The surface covered by the antibody lay mostly on the loops of a bacterial YtkA-like domain-containing protein, reaching onto the neighbouring strands. It mixed exposed aromatic rings with small polar residues and charged side chains.

The target sequence was: MQVSKHISIIWTFLFLISCNENNTLSPQFEPEITNNTDSFEFQATGVNNVTQTLTYTWENTGTQANINQASIITSGSATLKIEDTNGEVVYQKDLKENGNFSSVFGFSGDWKITVTLSKMSGDINFRVEKSTP

The starting antibody Fv was: VH: DVQLQESGPSLVKPSQTLSLTCSVTGDSITSRFWSWIRKFPGNRLEYMGYVSRSGSTKYNPSLKSRISITRDTSKNQYYLDLNSVTTEDTATYYCANGSLRYWGQGTLVTVSA VL: DIVLTQSPATLSVTPGNSVSLSCRASQSVDQGLHWYQQKSHESPRLLIKFASQLESGIPSRFSGSGSGTDFTLSINSVETEDFGMYFCQQTYGSKRTFGGGTKLEIK

Co-folded model of the target and the binder:
Amino acid sequence: MQVSKHISIIWTFLFLISCNENNTLSPQFEPEITNNTDSFEFQATGVNNVTQTLTYTWENTGTQANINQASIITSGSATLKIEDTNGEVVYQKDLKENGNFSSVFGFSGDWKITVTLSKMSGDINFRVEKSTP
Amino acid sequence: DVQLQESGPSLVKPSQTLSLTCSVTGDSITSRFWSWIRKFPGNRLEYMGYVSRSGSTKYNPSLKSRISITRDTSKNQYYLDLNSVTTEDTATYYCANGSLRYWGQGTLVTVSA
Amino acid sequence: DIVLTQSPATLSVTPGNSVSLSCRASQSVDQGLHWYQQKSHESPRLLIKFASQLESGIPSRFSGSGSGTDFTLSINSVETEDFGMYFCQQTYGSKRTFGGGTKLEIK
């Protein structure tokens, strides 16, 4: 059936291009997370056009956190927000701003880490640690 | 505007369970952590514990074997259960949010035979 | 346990004078030290959070200072509505303890 083979190839090109390029439904990417009491690490490499909000519960036994950000954002945007156990925002920064930062004071307990990606491509690396006097 | 109100019995017999309810209005119970505090005769305050935004709990170690803090998100309420009470548990019991900015009026619970 | 020792236990003052109340922690609590006022028949009222941050709606005559183990609540020009009990509380880590209180009374 030579004709059916030709017809399959032609319409397969049209449908294949349409179906295979649906990046709006990309599955969750799988960042590497280390989540211990007083120490949280997030790493994702080769991120490609991801739109997603990720939230994590992180136990901080202190009143402040130190944040190290070391990301490469090639397109889109990525933000980090941290809320203390009371739900007060103690840190909010664009992940492209690399360096060492400190949160404002917050209440100890379960802190919430929110990573918001919008059509983001690049590499994300950050660490959140309990501040020690 | 956040408001908290304690409710429950004012008199409990020794060895029974003290059970209190805190009704919260003006905020969702899942948006903050919520605490129980008590004030003994003689003006001594004791932090009893909390339930977190995720529903996890932390308790004062001196109470850990006897205390339970739970919540019902559909009623916007959280609860204190204190088992095996003695006369030393006589106190005014307060519910409060986690930063202790908003407090209930307090309810006196007397433990006596 | 982190023990908070408040001194003096009672402080008598004539209105218009300034006072300082002390709270000493048995180990460092960093900046996780808070101050409350409780008047007779009222619930406690948050005055100062994180050692020195004045809570919204609290008069500016109240101020807090200190870090680590030694903390002070200051009241500049005490007014008649200021009499009552004052408590410090630490929230470093999950353990949350109160001091024994200082009674501020009219001289």

All structures here were predicted, and each verdict on binding came from scoring those models rather than from experiment. Residues are numbered sequentially along each chain. Each round mutated the parent, meaning the best design up to that point.

At the outset, light-chain His34, Phe50 and Thr91 and heavy-chain Ser99 gathered around target Phe107. Heavy-chain Phe33 rested on target Thr85 and Asn86, and heavy-chain Lys58 formed a salt bridge with target Glu59.

Round 1 put glycine in place of heavy-chain Phe33 and serine in place of light-chain Thr91. Predicted binding was weaker. Both mutations trimmed side chains that had touched the target, at Thr85 and Asn86 and at Phe107 respectively. Lost packing was a possible cause, but the variant could not be placed reliably.

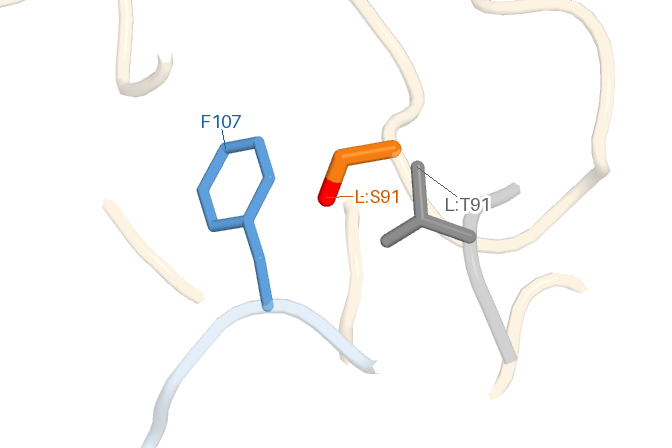
Serine in place of light-chain Thr91 near target Phe107, with the old side chain gray, the new one orange and target residues blue. Here and below, any dashes link polar atoms that lie close in one sampled model; the text goes by what most predictions agree on, which may be fewer bonds.

Round 2, with glycine in place of heavy-chain Ser99 and serine in place of light-chain Thr91, scored below the parent. Both original residues had leaned on target Phe107. With no dependable model of the new complex, their effects could not be separated.

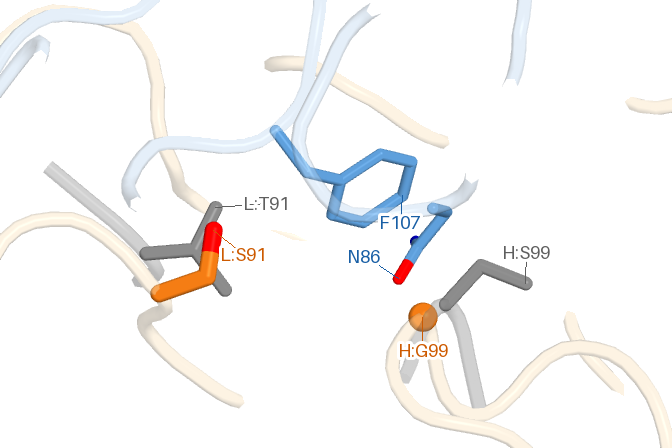
Serine in place of light-chain Thr91 and glycine in place of heavy-chain Ser99, with target Asn86 and Phe107.

In round 3, the light chain took asparagine in place of Ser28 and lysine in place of Tyr92, and predicted binding was reduced. Ser28 had made no lasting contact, whereas Tyr92 had lain against target Gly62 and Lys130, hydrogen-bonding to the latter. One lysine might have repelled the other, though the variant's position was uncertain.

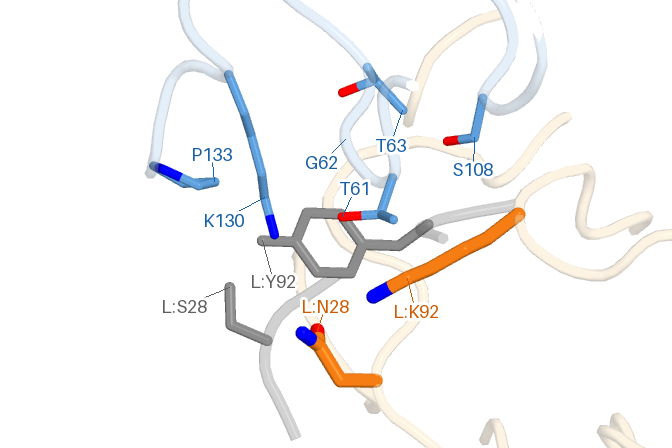
Lysine in place of light-chain Tyr92 and asparagine in place of light-chain Ser28, with target Gly62, Lys130 and Pro133.

Histidine in place of heavy-chain Phe33 and leucine in place of heavy-chain Gly98 made round 4 underperform badly in silico. Both sites had bordered target Asn86, the glycine only just reaching it. Leucine may have crowded that loop, but no trustworthy pose emerged to show this.

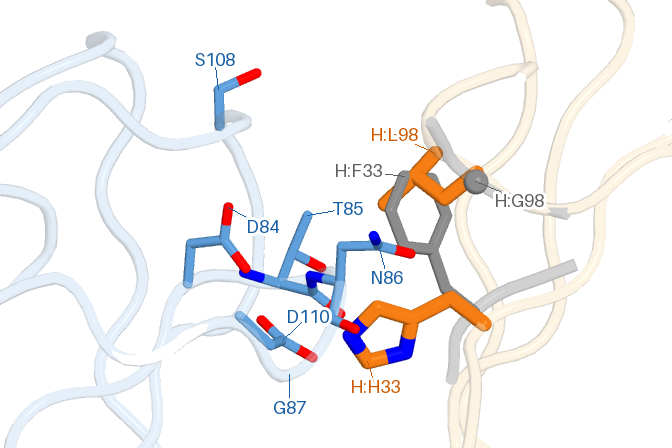
Histidine in place of heavy-chain Phe33 and leucine in place of heavy-chain Gly98, overlaid on the parent's pose near target Thr85 and Asn86.

Round 5 introduced phenylalanine in place of heavy-chain Ser99 and leucine in place of light-chain Arg96. Predicted binding was much weaker. The first added bulk beside target Phe107, and the second removed the group that had hydrogen-bonded to the backbone of target Ser108. Either could have mattered, and the new contacts remained unresolved.

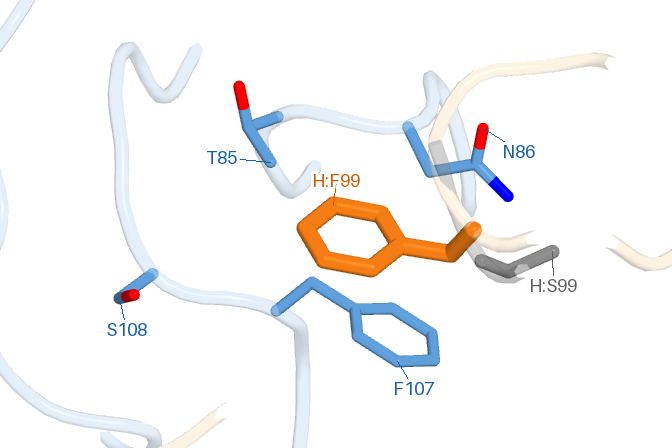
Phenylalanine in place of heavy-chain Ser99, near target Asn86 and Phe107.

Round 6 combined tryptophan in place of heavy-chain Arg53, serine in place of light-chain Thr91 and phenylalanine in place of light-chain Ser94. It scored below the parent. Arg53 had touched target Gly87 and Thr91 target Phe107, while Ser94 had no regular partner. The model was too uncertain to explain the decline.

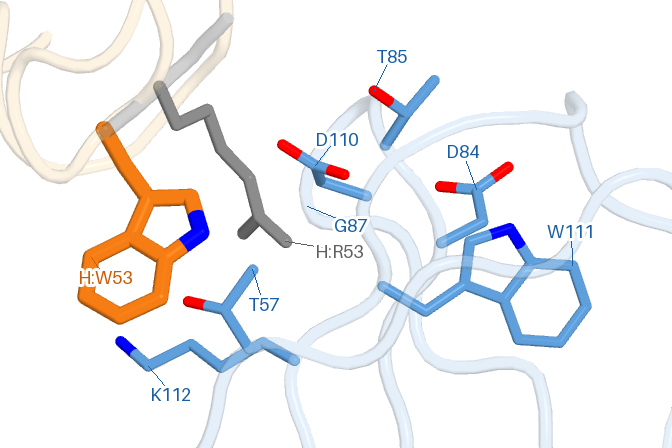
Tryptophan in place of heavy-chain Arg53, with target Gly87, Asp110, Trp111 and Lys112.

With tryptophan in place of heavy-chain Arg53 and glycine in place of heavy-chain Ser99, round 7 improved predicted binding and became the parent. The tryptophan lay on target Lys112 rather than Gly87; a broad indole ring suits lysine's long hydrocarbon stem. The glycine gave up target Phe107 for a backbone hydrogen bond to target Asn86, which heavy-chain Arg32 now also engaged. Each mutation had already appeared in a lower-scoring variant, so context evidently mattered.

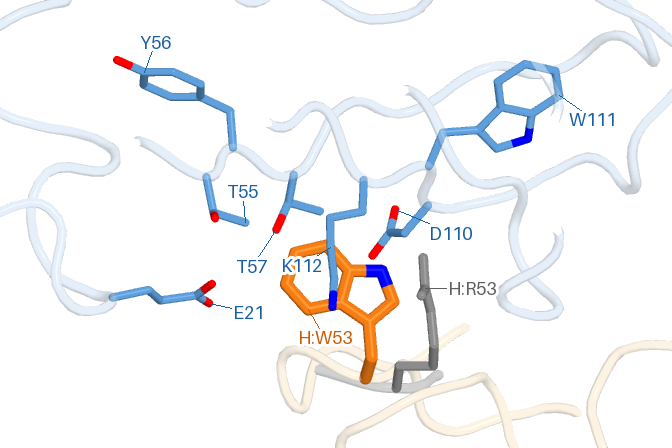
Tryptophan in place of heavy-chain Arg53, with target Thr57, Trp111 and Lys112.

Round 8 placed lysine in place of heavy-chain Arg32 and phenylalanine in place of light-chain Ser94. It outperformed the parent in silico, and both mutations were kept. Lysine still touched target Asn86 but lacked arginine's hydrogen bond to its backbone. Phenylalanine covered target Glu59 and Thr61 from a previously idle position, and heavy-chain Ser54 gained a hydrogen bond to target Asp110. These additions plausibly outweighed the lost bond.

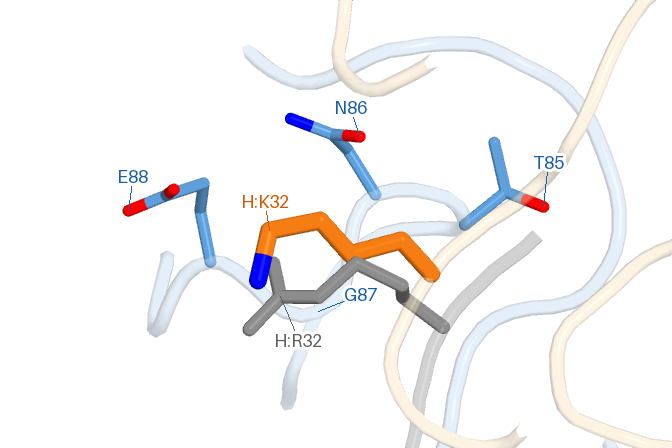
Lysine in place of heavy-chain Arg32, beside target Asn86 and Gly87.

For round 9, the heavy chain received isoleucine in place of Phe33, arginine in place of Trp53 and arginine in place of Ser56. Predicted binding was reduced. Arg53 and Arg56 formed salt bridges with target Glu83 and Asp110 respectively, but the tryptophan's packing on target Thr57, Thr85 and Trp111 was gone. Isoleucine lost target Phe107 and a backbone bond to target Thr85, and heavy-chain Ser54 and Gly99 lost their hydrogen bonds. The new charge pairs apparently could not compensate.

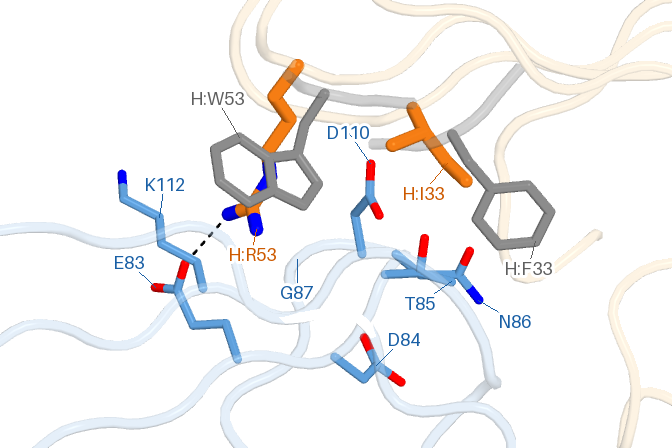
Arginine in place of heavy-chain Trp53 and isoleucine in place of heavy-chain Phe33, with target Glu83, Thr85, Asn86 and Lys112.

Tyrosine in place of heavy-chain Lys58 and serine in place of light-chain Thr91 gave weaker predicted binding in round 10. The salt bridge to target Glu59 vanished, and tyrosine found no substitute. Serine kept the backbone bond to target Ser108 but no longer packed against target Phe107, so both sites gave up a contact in this setting.

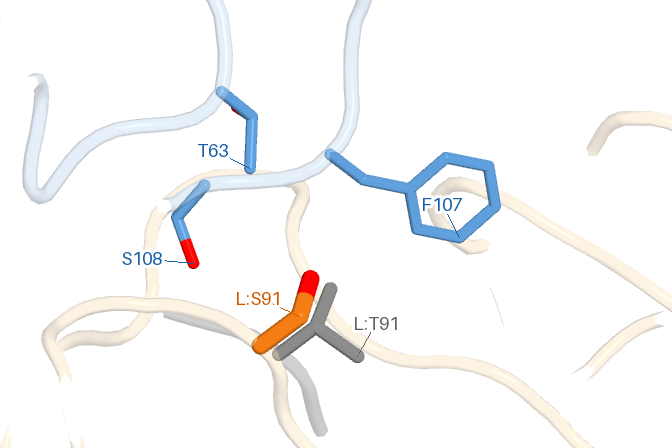
Serine in place of light-chain Thr91, with target Thr63, Phe107 and Ser108.

Round 11 brought glycine in place of heavy-chain Phe33, alanine in place of heavy-chain Thr57 and serine in place of light-chain Thr91. Predicted binding was much stronger, and all three passed into the parent. Gly33 bonded backbone to backbone with target Asn86, which heavy-chain Lys32 and Gly99 released. Heavy-chain Tyr50 and Trp53 made new contacts with target Thr85, suggesting that removing the ring let this loop sit closer. Ser91 held target Phe107 and added a backbone bond to target Ser108, while heavy-chain position 57 stayed out of contact. Two of these mutations had scored lower together in round 1, so their value probably depended on the intervening changes or on the alanine.

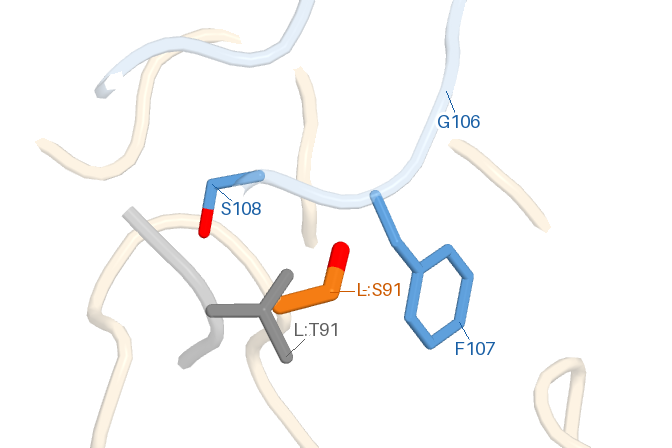
Serine in place of light-chain Thr91, with target Gly106, Phe107 and Ser108.

Round 12, with tyrosine in place of heavy-chain Lys58 and histidine in place of light-chain Lys95, scored above the parent and replaced it. Unlike in round 10, Lys58 had no steady salt bridge left to lose, and tyrosine now settled against target Asp110. That contact was a plausible source of the gain, although an indirect effect of light-chain position 95, which held no target contact before or after, could not be excluded.

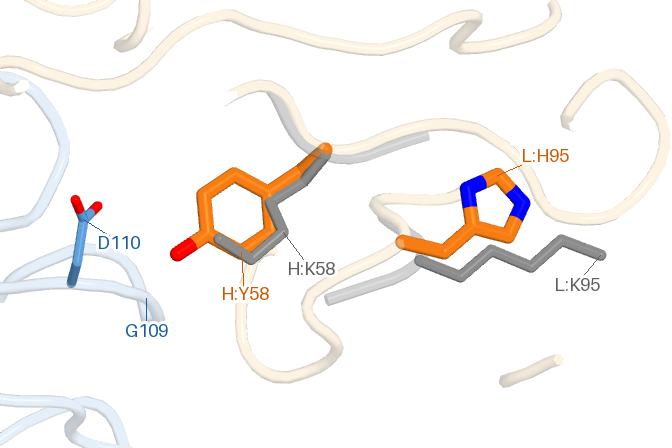
Tyrosine in place of heavy-chain Lys58 and histidine in place of light-chain Lys95, with target Gly109 and Asp110.

Round 13 used glycine in place of heavy-chain Ser31, arginine in place of heavy-chain Gly33 and methionine in place of light-chain Tyr92. Predicted binding was sharply reduced. Position 31 remained marginal. Arg33 engaged target Thr85 and Asn86, but the antibody shifted and heavy-chain Tyr50 lost target Thr85 and Ser108. Methionine only grazed the target, abandoning tyrosine's packing on target Gly62 and Thr63 and its bonds to target Ser108 and Lys130. A new salt bridge between heavy-chain Lys32 and target Glu88 seemed a poor exchange.

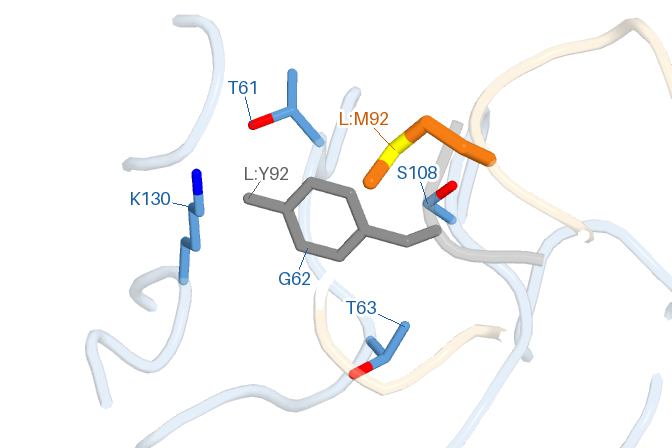
Methionine in place of light-chain Tyr92, with target Gly62, Thr63, Ser108 and Lys130.

In round 14, arginine in place of heavy-chain Trp53 and tyrosine in place of light-chain Arg96 scored far below the parent. The new arginine hydrogen-bonded to target Asp84 and Asp110 but again left target Thr57, Thr85 and Trp111 without the ring's packing. Tyrosine retained the bond to the backbone of target Ser108, losing the other bond to that residue and the contact with target Phe107. Heavy-chain Gly33 and Tyr50 also let go of target Asn86 and Thr85, suggesting that the disruption had spread.

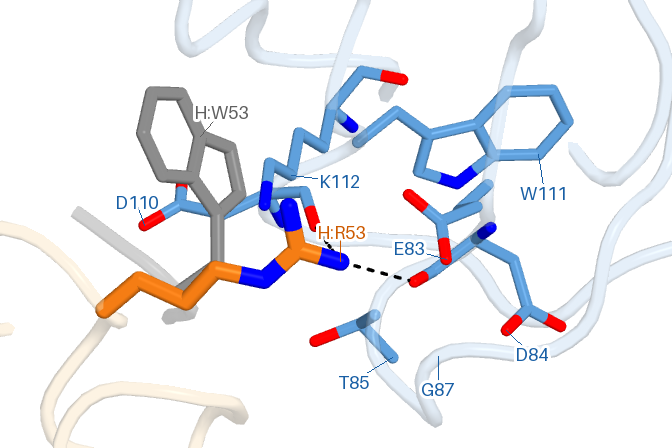
Arginine in place of heavy-chain Trp53, with the parent overlaid on the new pose near target Asp84, Asp110, Trp111 and Lys112.

Asparagine in place of heavy-chain Ser52 and isoleucine in place of light-chain Ser91 left predicted binding essentially unchanged in round 15, and the parent was retained. Isoleucine preserved the contacts with target Phe107 and Ser108, consistent with hydrogen bonds made through the backbone. Heavy-chain positions 52 and 54 both lost their bonds to target Asp110, and the contacts did not explain why this cost so little.

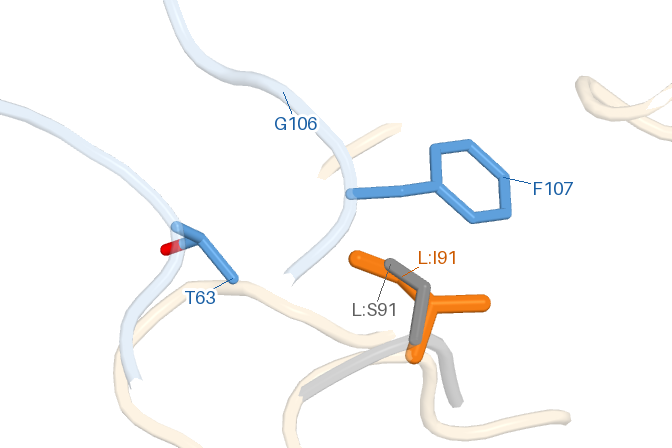
Isoleucine in place of light-chain Ser91, with target Thr63, Gly106 and Phe107.

The best design was that of round 12, which scored far above the start and had a confidently modelled interface.

Its sequence was: VH: DVQLQESGPSLVKPSQTLSLTCSVTGDSITSKGWSWIRKFPGNRLEYMGYVSWSGSAYYNPSLKSRISITRDTSKNQYYLDLNSVTTEDTATYYCANGGLRYWGQGTLVTVSA VL: DIVLTQSPATLSVTPGNSVSLSCRASQSVDQGLHWYQQKSHESPRLLIKFASQLESGIPSRFSGSGSGTDFTLSINSVETEDFGMYFCQQSYGFHRTFGGGTKLEIK

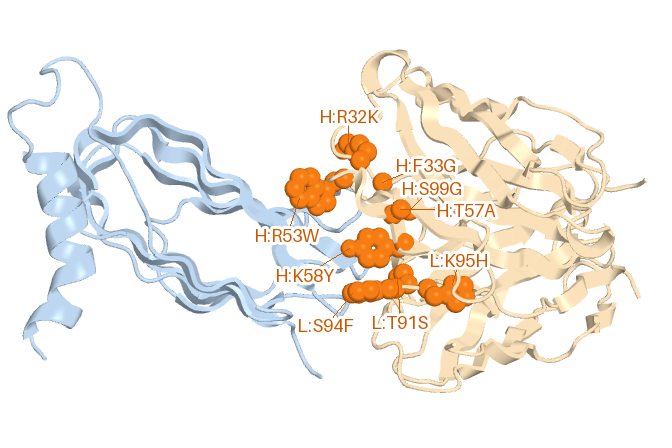
The whole final complex, with the target pale blue, the antibody pale orange and side chains differing from the start as orange spheres.

Taken together, the predictions favored broad aromatic packing joined to close backbone hydrogen bonding, though mutations were always tested in combination. In the heavy chain, they favored tryptophan at 53 across target Thr57, Thr85 and Asp110 to Lys112, with Tyr50 on target Thr85 and Tyr58 on target Asp110. With that tryptophan present, glycines at 33, 98 and 99 suited the region around target Asn86.

In the light chain, the favored design surrounded target Phe107 with His34, Phe50, Ser91 and Arg96, the last two also bonding to target Ser108. Position 91 appeared to tolerate isoleucine. Aromatic side chains at 92 and 94 covered the target from Glu59 to Thr63, with the tyrosine at 92 also bonding to target Lys130.

The predictions disfavored variants that replaced light-chain Tyr92 or Arg96, put bulky side chains at heavy-chain 98 or 99, or carried arginine instead of heavy-chain Gly33 or Trp53, even when new salt bridges formed.